Scientist: The target is the 23S rRNA (uridine(2479)-2'-O)-methyltransferase from Streptomyces viridochromogenes.

Target sequence: MARSRGERTPAARRITSRNARFQQWQALLGNRNKRTRAGEFLVMGVRPISLAVEHGWPVRTLLYDGQRELSKWARELLRTVRTEQIAMAPDLLMELGEKNEAPPEVVAVVEMPADDLDRIPVREDFLGVLFDRPTSPGNIGSIIRSADALGAHGLIVAGHAADVYDPKSVRSSTGSLFSLPAVRVPSPGEVMDWVEARRAAGTPIVLVGTDEHGDCDVFDFDFTQPTLLLIGNETAGLSNAWRTLCDYTVSIPMAGSASSLNAANAATAILYEAVRQRISGRTATTP

Starting minibinder: GPPDPNSPRGRRLRRHMRKRIRRSERQTRETVRRLAAAGNPMAPIFQAQLEQIQREHAGGDEAAYQRKVLALRRLAYRTLMEWERQ

A model of the two together, with the target as the first chain:
């Protein structure tokens, strides 16, 4: 079978002006309502696009530089991914890309999965993260990256928050968005319906919040239990609802002049302790 | 196995359990106050249940007490959340 015969016919589709389709994709950069209504978002970079494809995320359109010789990676991507492919002027690709950088070689238009908590697997070793009302897309991406790296099973972004699919969130997740389920859930009640269903099914999930004056230090809490770790807003911390819903609260001991850690750094520190306990097969050790 | 209750770690873990108990009691009472202000008929029932738990476990098994107070706290606050959505 000669795959070289499957090479695309030049000029089948191209965009060289700011037409209606381009404007729709451009709107996805800054408009979360448009992303949600369209059910799609933009992905750039070799690793993020490759991971989206590897993890089976539907790619609706590949936009590629029509005026330059493509890298080996881009040629292979276009050859293997069966979707609409559009040659685009580099000036237009630059408008979809990061400011002060060269135009991206490829921009992928990727379909959003449903915001369905059942995307998050729950088993006897459950470890999940809930980020309450994050205001920074960068922090969302950072927590996704840390949670993926440390073996958490999913992230819930709760309340009125910055968007998981904001280009800054996608970029800062460095591709982990495509392997770690991240689910947007506005309502604490919906999260608690899901938690209670999992408890009734036999997984006794505990909700663990962070607090400067928590019930115990992080090192003394038993993270070998199925755990949903609640991380508060960057400025206000956990809402009153989430503070009350926490079964337990933990504090990170601080030695220096800082009174708290950035939300993503706090999540990473606590997830690391949880992983340490689970590798050792023991409850928290004495500090 | 569980640490010696009189060791430094055992004493710390018991202190943490008592702190969790006190927080659950406090939050249950706060939730009861909010339910009462809203006219919800479960407020006096949850208050009576808290008092019964306290009587049943006075001077007894703190771990069992903590589990029961946590369960009551969960139920009371869930009741408030559902009421406030209506």
């Amino acid at each position: 079978m000669a795959r070289s015969r499957g090479e695309r016919t030049p000029a089948a589709r191209r965009i060289t002006s700011r037409n209606a389709r381009f404007q729709q994709w451009q709107a996805l950069l800054g408009n979360r309502n448009k992303r949600t209504r369209a059910g799609e978002f933009l992905v750039m970079g070799v690793r993020p696009i490759s991971l989206a494809v590897e993890h089976g995320w539907p790619v609706r359109t590949l936009l590629y530089d029509g005026q330059r010789e493509l890298s080996k990676w881009a040629r292979e991507l276009l050859r293997t991914v069966r979707t609409e492919q559009i040659a685009m002027a580099p000036d237009l690709l630059m408008e979809l890309g990061e400011k002060n950088e060269a135009p991206p070689e490829v921009v992928a238009v990727v379909e959003m999965p449903a915001d369905d908590l059942d995307r998050i697997p729950v088993r006897e070793d459950f470890l999940g993260v809930l980020f309450d009302r994050p205001t920074s897309p960068g922090n969302i991406g950072s927590i996704i990256r840390s949670a993926d790296a440390l073996g958490a099973h999913g992230l819930i972004v709760a309340g009125h928050a910055a968007d998981v699919y904001d280009p800054k969130s996608v970029r800062s997740s460095t591709g982990s968005l495509f392997s770690l389920p991240a689910v947007r859930v506005p309502s604490p009640g919906e999260v608690m319906d899901w938690v209670e269903a999992r408890r009734a099914a036999g997984t006794p999930i505990v909700l663990v919040g962070t607090d400067e004056h928590g019930d115990c230090d992080v090192f003394d809490f038993d993270f070998t239990q199925p755990t949903l770790l609640l991380i508060g807003n960057e400025t206000a911390g956990l809402s009153n609802a989430w503070r009350t819903l926490c079964d337990y609260t933990v504090s990170i001991p601080m030695a220096g002049s800082a009174s708290s850690l950035n939300a993503a750094n706090a999540a990473t520190a606590i997830l690391y302790e949880a992983v340490r306990q689970r590798i050792s097969g023991r409850t928290a050790t004495t500090p | 196995g569980p640490p010696d209750p009189n060791s430094p770690r055992g004493r710390r873990l018991r202190r943490h359990m008592r702190k969790r108990i006190r927080r659950s009691e406090r939050q249950t009472r706060e939730t009861v106050r909010r339910l009462a202000a809203a006219g919800n008929p479960m407020a006096p029932i949850f208050q009576a249940q808290l008092e019964q738990i306290q009587r049943e476990h006075a001077g007894g098994d703190e771990a069992a007490y903590q589990r029961k107070v946590l369960a009551l706290r969960r139920l009371a606050y869930r009741t408030l959340m559902e009421w406030e959505r209506q």

Colleague: Every structure and every gain or loss here is computed rather than measured.

Scientist: What happens with binder Arg73 to Asn and Arg74 to Trp, both in helix 3?

Colleague: The design comes out far behind the start in the prediction. Arg73 hydrogen-bonds to the backbone of target Thr244 and Cys246, while Arg74 forms a salt bridge with target Asp247. The edited binder cannot be placed reliably, so its contacts are unknown.

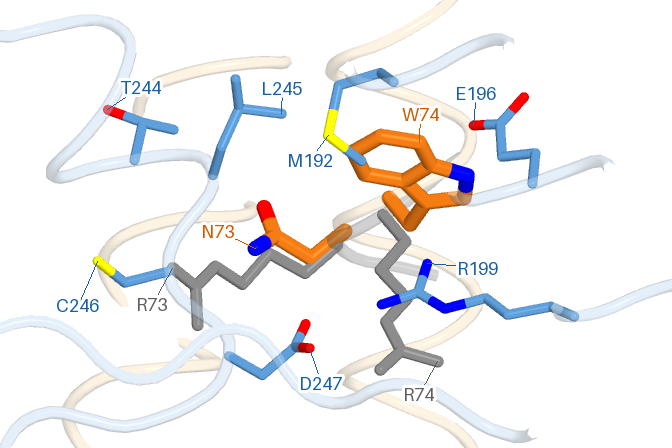
Arg73 to Asn and Arg74 to Trp on the earlier pose near target Thr244, Cys246 and Asp247, with old side chains gray, new ones orange and target residues blue. The close-ups each come from a single predicted structure, whose polar contacts are dashed; the description keeps to bonds found in a majority of the models.

Scientist: And Arg74 to Trp alone?

Colleague: It also falls far behind in the prediction, with no dependable placement. This edit is enough by itself, probably because a bulky, neutral ring cannot replace the charge pairing with target Asp247.

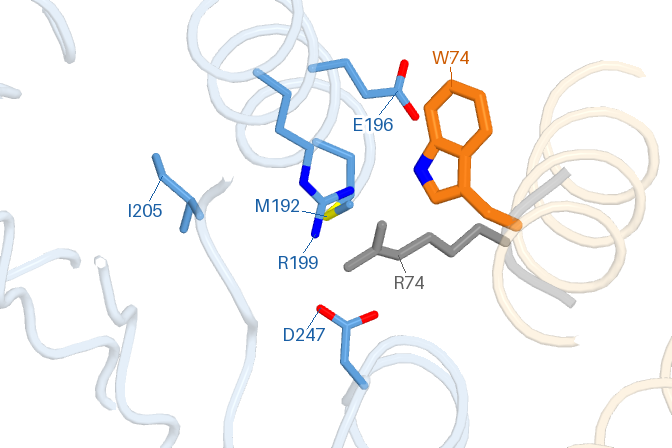
Arg74 to Trp on the earlier pose, near target Arg199 and Asp247.

Scientist: What about Leu70 to Asp with Arg78 to Gly, in the same helix?

Colleague: The prediction puts it far behind the start, its position unresolved. Leu70 rests against target Asp247, where another aspartate would probably be repelled. Glycine gives up Arg78's salt bridges to target Asp193 and Glu196 and may loosen the helix. Either edit could be responsible.

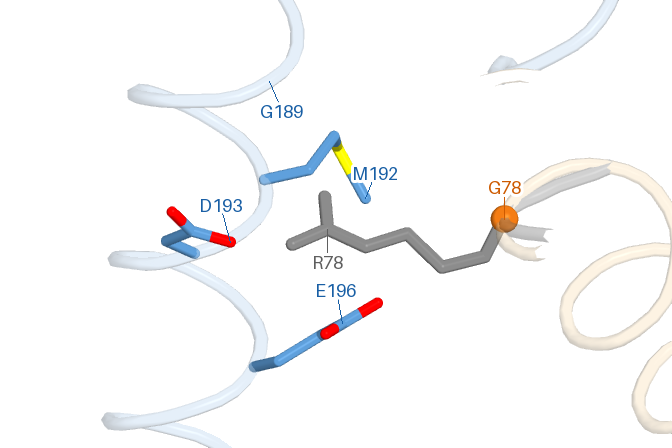
Arg78 to Gly on the earlier pose, near target Asp193 and Glu196.

Scientist: How does Arg73 to Lys fare?

Colleague: It comes out far ahead in the prediction and becomes the best design so far. Lysine keeps the positive charge and the hydrogen bonds to the backbone of target Thr244 and Cys246. In helix 1, binder Gln27 gains a hydrogen bond to target Arg243's backbone, while binder Arg23 loses its packing against target Asp215. The binder may settle a little differently, but these contacts don't fully explain so large a gain.

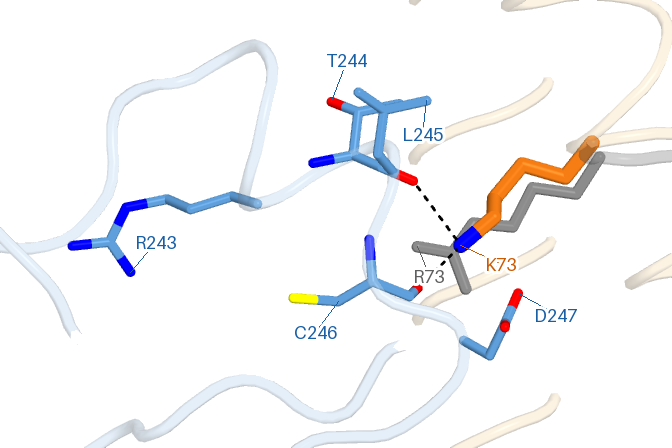
Arg73 to Lys beside target Thr244 and Cys246.

Scientist: Keeping Lys73, what about Gln27 to Asn with Arg74 to Ala?

Colleague: That lands far behind the best design so far in the prediction, without a trustworthy pose. Gln27 lies against target Thr244 and bonds to target Arg243, which the shorter asparagine may not reach. Alanine cannot form a salt bridge with target Asp247. The two effects can't be separated.

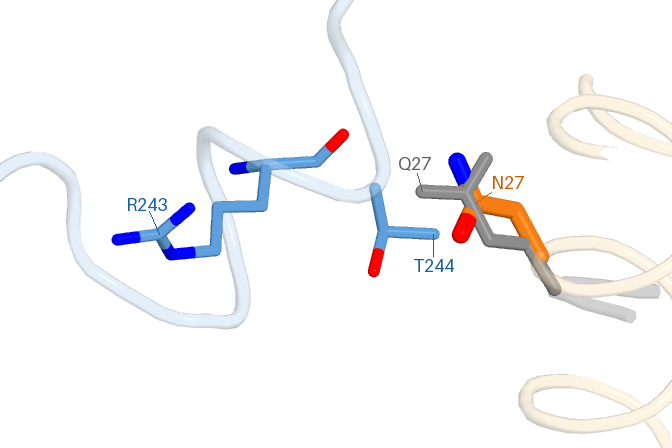
Gln27 to Asn on the earlier pose, near target Arg243 and Thr244.

Scientist: And Thr31 to Leu in helix 1, with Met81 to Leu in helix 3?

Colleague: In the prediction, it comes out far behind. Leu31 packs against target Thr244, which threonine only grazes. However, binder position 81 trades target Pro188 and Leu245 for Gly189, and binder Arg78 loses packing and its salt bridge to target Asp193. Flexible methionine may fit that nonpolar patch better than branched leucine, though neither edit is isolated.

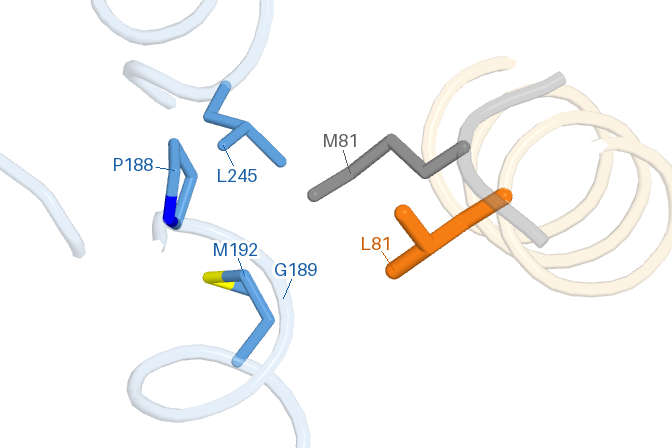
Met81 to Leu among target Pro188, Gly189 and Leu245.

Scientist: What do Arg20 to Glu in helix 1 and Arg85 to Val in helix 3 do?

Colleague: They leave the design far behind in the prediction, with its placement uncertain. Arg20 lies against target Asp215 and Tyr248, so glutamate plausibly brings charge repulsion. Valine also removes Arg85's salt bridge to target Asp193.

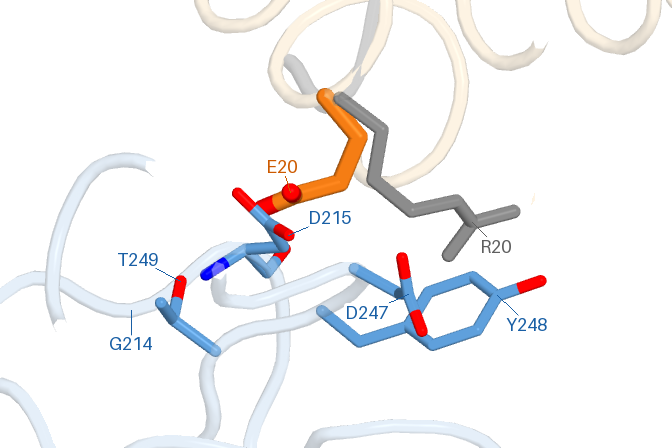
Arg20 to Glu on the earlier pose, near target Asp215 and Tyr248.

Scientist: How about Arg78 to Gln?

Colleague: It comes out behind in the prediction. Arginine leans on target Met192 and pairs with target Asp193 and Glu196, whereas glutamine only brushes Glu196. This acidic stretch of target helix seems to prefer a long, positive side chain.

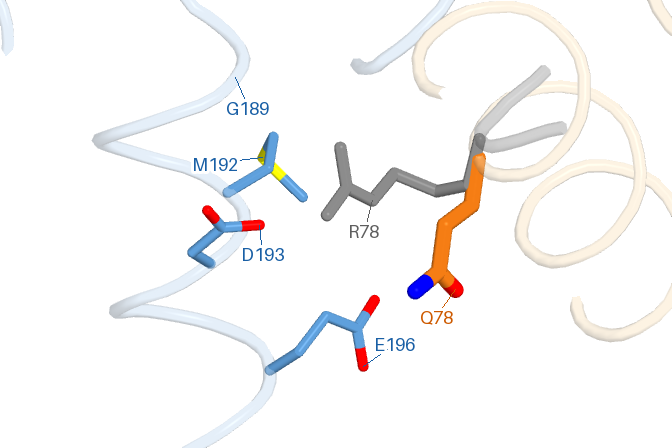
Arg78 to Gln facing target Met192, Asp193 and Glu196.

Scientist: And Arg20 to Ile with Arg23 to Asp?

Colleague: The prediction places that pair far behind, with no reliable arrangement. Arg23 forms a salt bridge with target Asp215 and hydrogen-bonds to the backbone of target Cys246 and Asp247. A short, negative aspartate probably suits neither role, although isoleucine may contribute too.

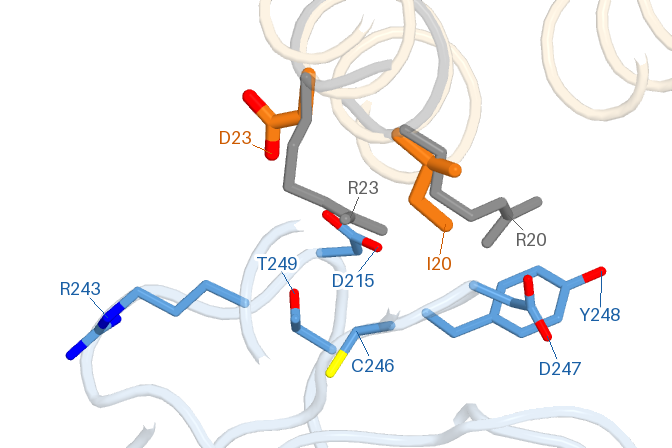
Arg20 to Ile and Arg23 to Asp on the earlier pose, near target Asp215, Asp247 and Tyr248.

Scientist: What about Leu75 to Val and Arg85 to Ala, in helix 3?

Colleague: This design comes out ahead in the prediction, so both edits carry forward. Neither residue at binder position 75 touches the target consistently, and Ala85 gives up the salt bridge to target Asp193. That bridge appears dispensable, but the contacts don't explain the gain.

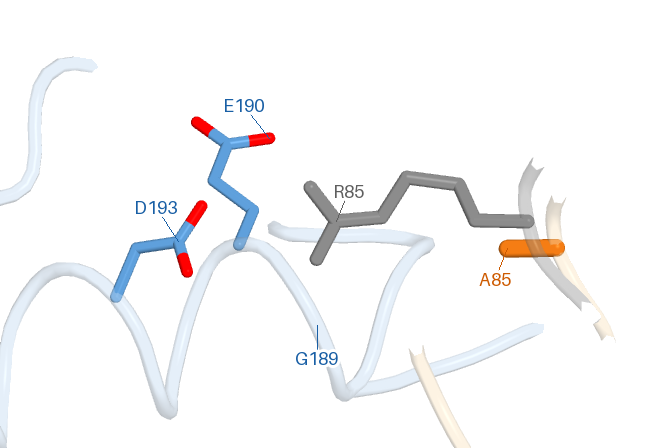
Arg85 to Ala near target Glu190 and Asp193.

Scientist: What follows from His16 to Tyr and Arg20 to Asn, in helix 1?

Colleague: Together they move ahead in the prediction, giving the best design so far. Tyr16 keeps histidine's packing against target Cys216 and Asp220, extends it to Asp215 and hydrogen-bonds to Asp220. Asn20 still touches target Asp215 and Tyr248, adding hydrogen bonds to Asp215 and the backbone of target Asp247. Binder Arg9 also gains a salt bridge to target Asp220. Neutral hydrogen-bond donors seem to suit these acidic loops, though neither edit can take sole credit.

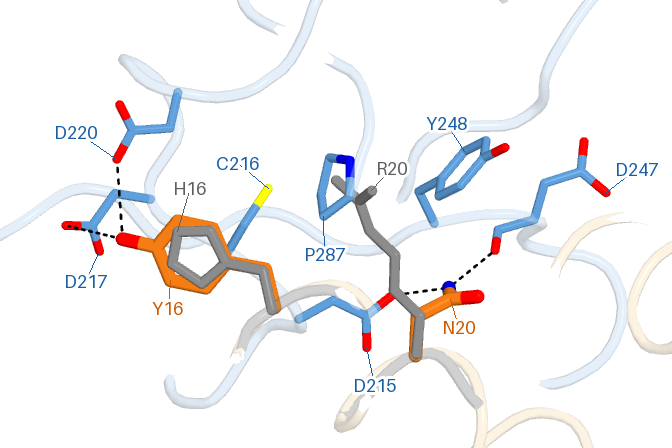
His16 to Tyr and Arg20 to Asn beside target Asp215, Asp220 and Asp247.

Scientist: From there, what about Lys19 to Met and Arg23 to Met, in that helix?

Colleague: The design drops far behind in the prediction and sits differently on the target. Lys19 hydrogen-bonds to the backbone of target His213 and Gly214, whereas Met19 has no lasting contact. Met23 merely skims target Asp247, losing arginine's salt bridge and hydrogen bonds. Length without charge or donor groups appears insufficient for this pair.

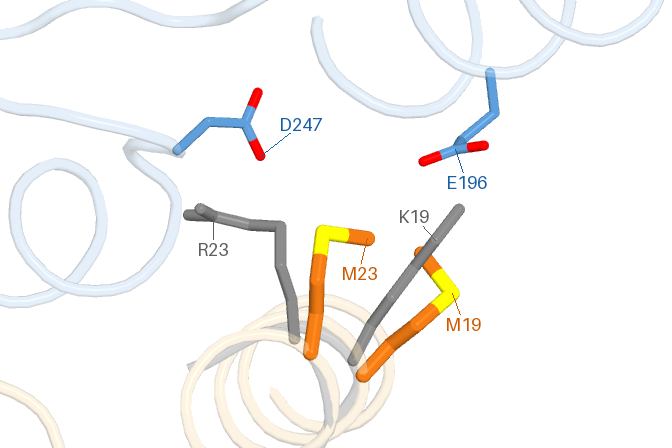
Lys19 to Met and Arg23 to Met, with the old binder laid onto the new pose, and target Glu196 and Asp247.

Scientist: And Tyr16 to Arg with Lys19 to Arg?

Colleague: That comes out behind in the prediction. Arg16 hydrogen-bonds to target Asp220's backbone instead of its side chain. Arg19 still touches target Asp215 but loses lysine's backbone bonds, and binder Arg9 loses its salt bridge. Hydrogen-bond geometry may matter more here than extra positive charge.

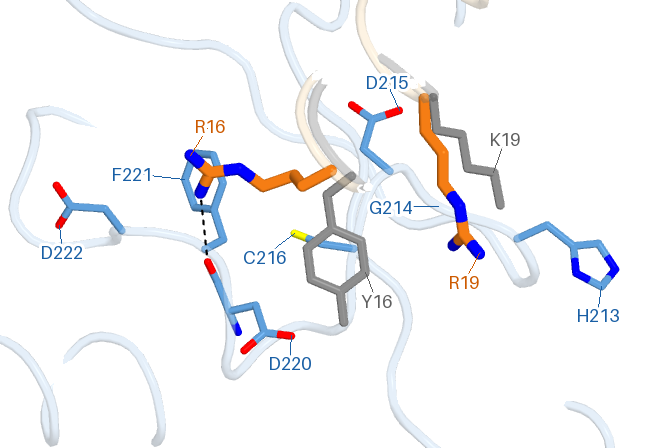
Tyr16 to Arg and Lys19 to Arg near target His213, Gly214 and Asp220.

Scientist: How does Arg78 to Tyr compare?

Colleague: The prediction has it behind the best design so far. Tyrosine retains packing against target Met192 and Glu196 and hydrogen-bonds to target Asp193, but the salt bridges disappear. As with glutamine, the missing charge is the likely cost.

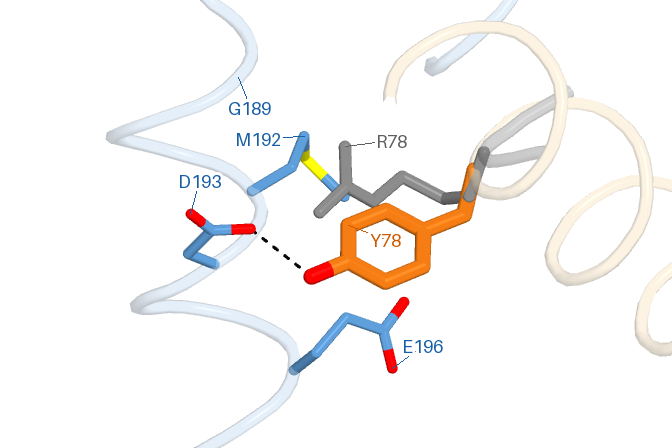
Arg78 to Tyr facing target Met192, Asp193 and Glu196.

Scientist: What about Arg74 to Ile?

Colleague: It comes out far behind in the prediction. Isoleucine touches target Leu245 instead of pairing with target Asp247. The binder shifts, its Arg23 losing the backbone bond to target Cys246 and its Met81 leaving target Pro188. Arg74's salt bridge apparently outweighs any repulsion from nearby target Arg199.

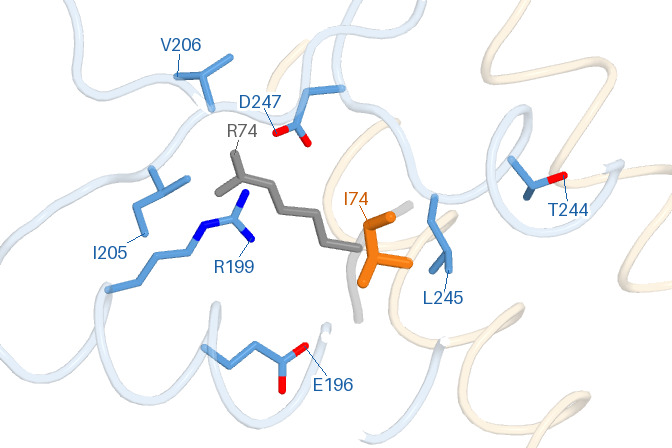
Arg74 to Ile among target Arg199, Leu245 and Asp247.

Scientist: Which design is best overall?

Colleague: The one carrying His16 to Tyr, Arg20 to Asn, Arg73 to Lys, Leu75 to Val and Arg85 to Ala. It comes out far ahead of the start in the prediction, with a confidently modelled interface.

Its sequence: GPPDPNSPRGRRLRRYMRKNIRRSERQTRETVRRLAAAGNPMAPIFQAQLEQIQREHAGGDEAAYQRKVLALKRVAYRTLMEWEAQ

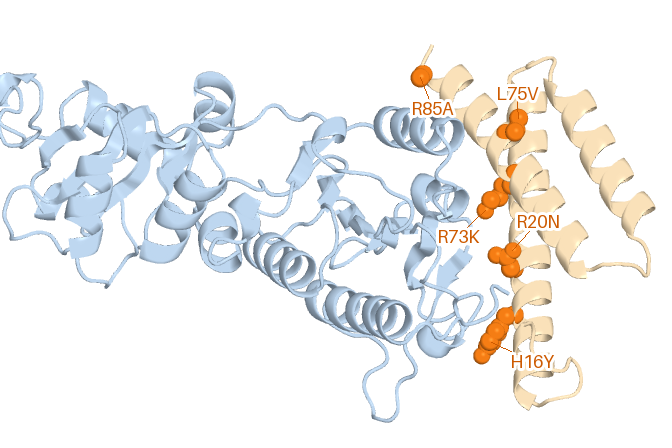
The final complex, with the target pale blue, the binder pale orange and side chains that differ from the start as orange spheres.

Scientist: So what does this target want from a binder?

Colleague: The predictions favor well-placed positive charges and hydrogen-bond donors facing its acidic residues and exposed backbone. On binder helix 1, that means Arg9, Arg12 and Tyr16 at target Asp220, then Lys19, Asn20 and Arg23 around target Asp215, and Gln27 at target Arg243. On binder helix 3, they favor Lys73 at the backbone of target Thr244 and Cys246, Arg74 at target Asp247, and Arg78 at target Asp193 and Glu196. Binder Tyr77 and Met81 supply packing around target Leu245.

The predictions most clearly disfavor neutral replacements for binder Arg74 and Arg78. Paired edits also suggest avoiding acids at binder positions 20, 23 and 70, methionines at 19 and 23, and leucine at 81.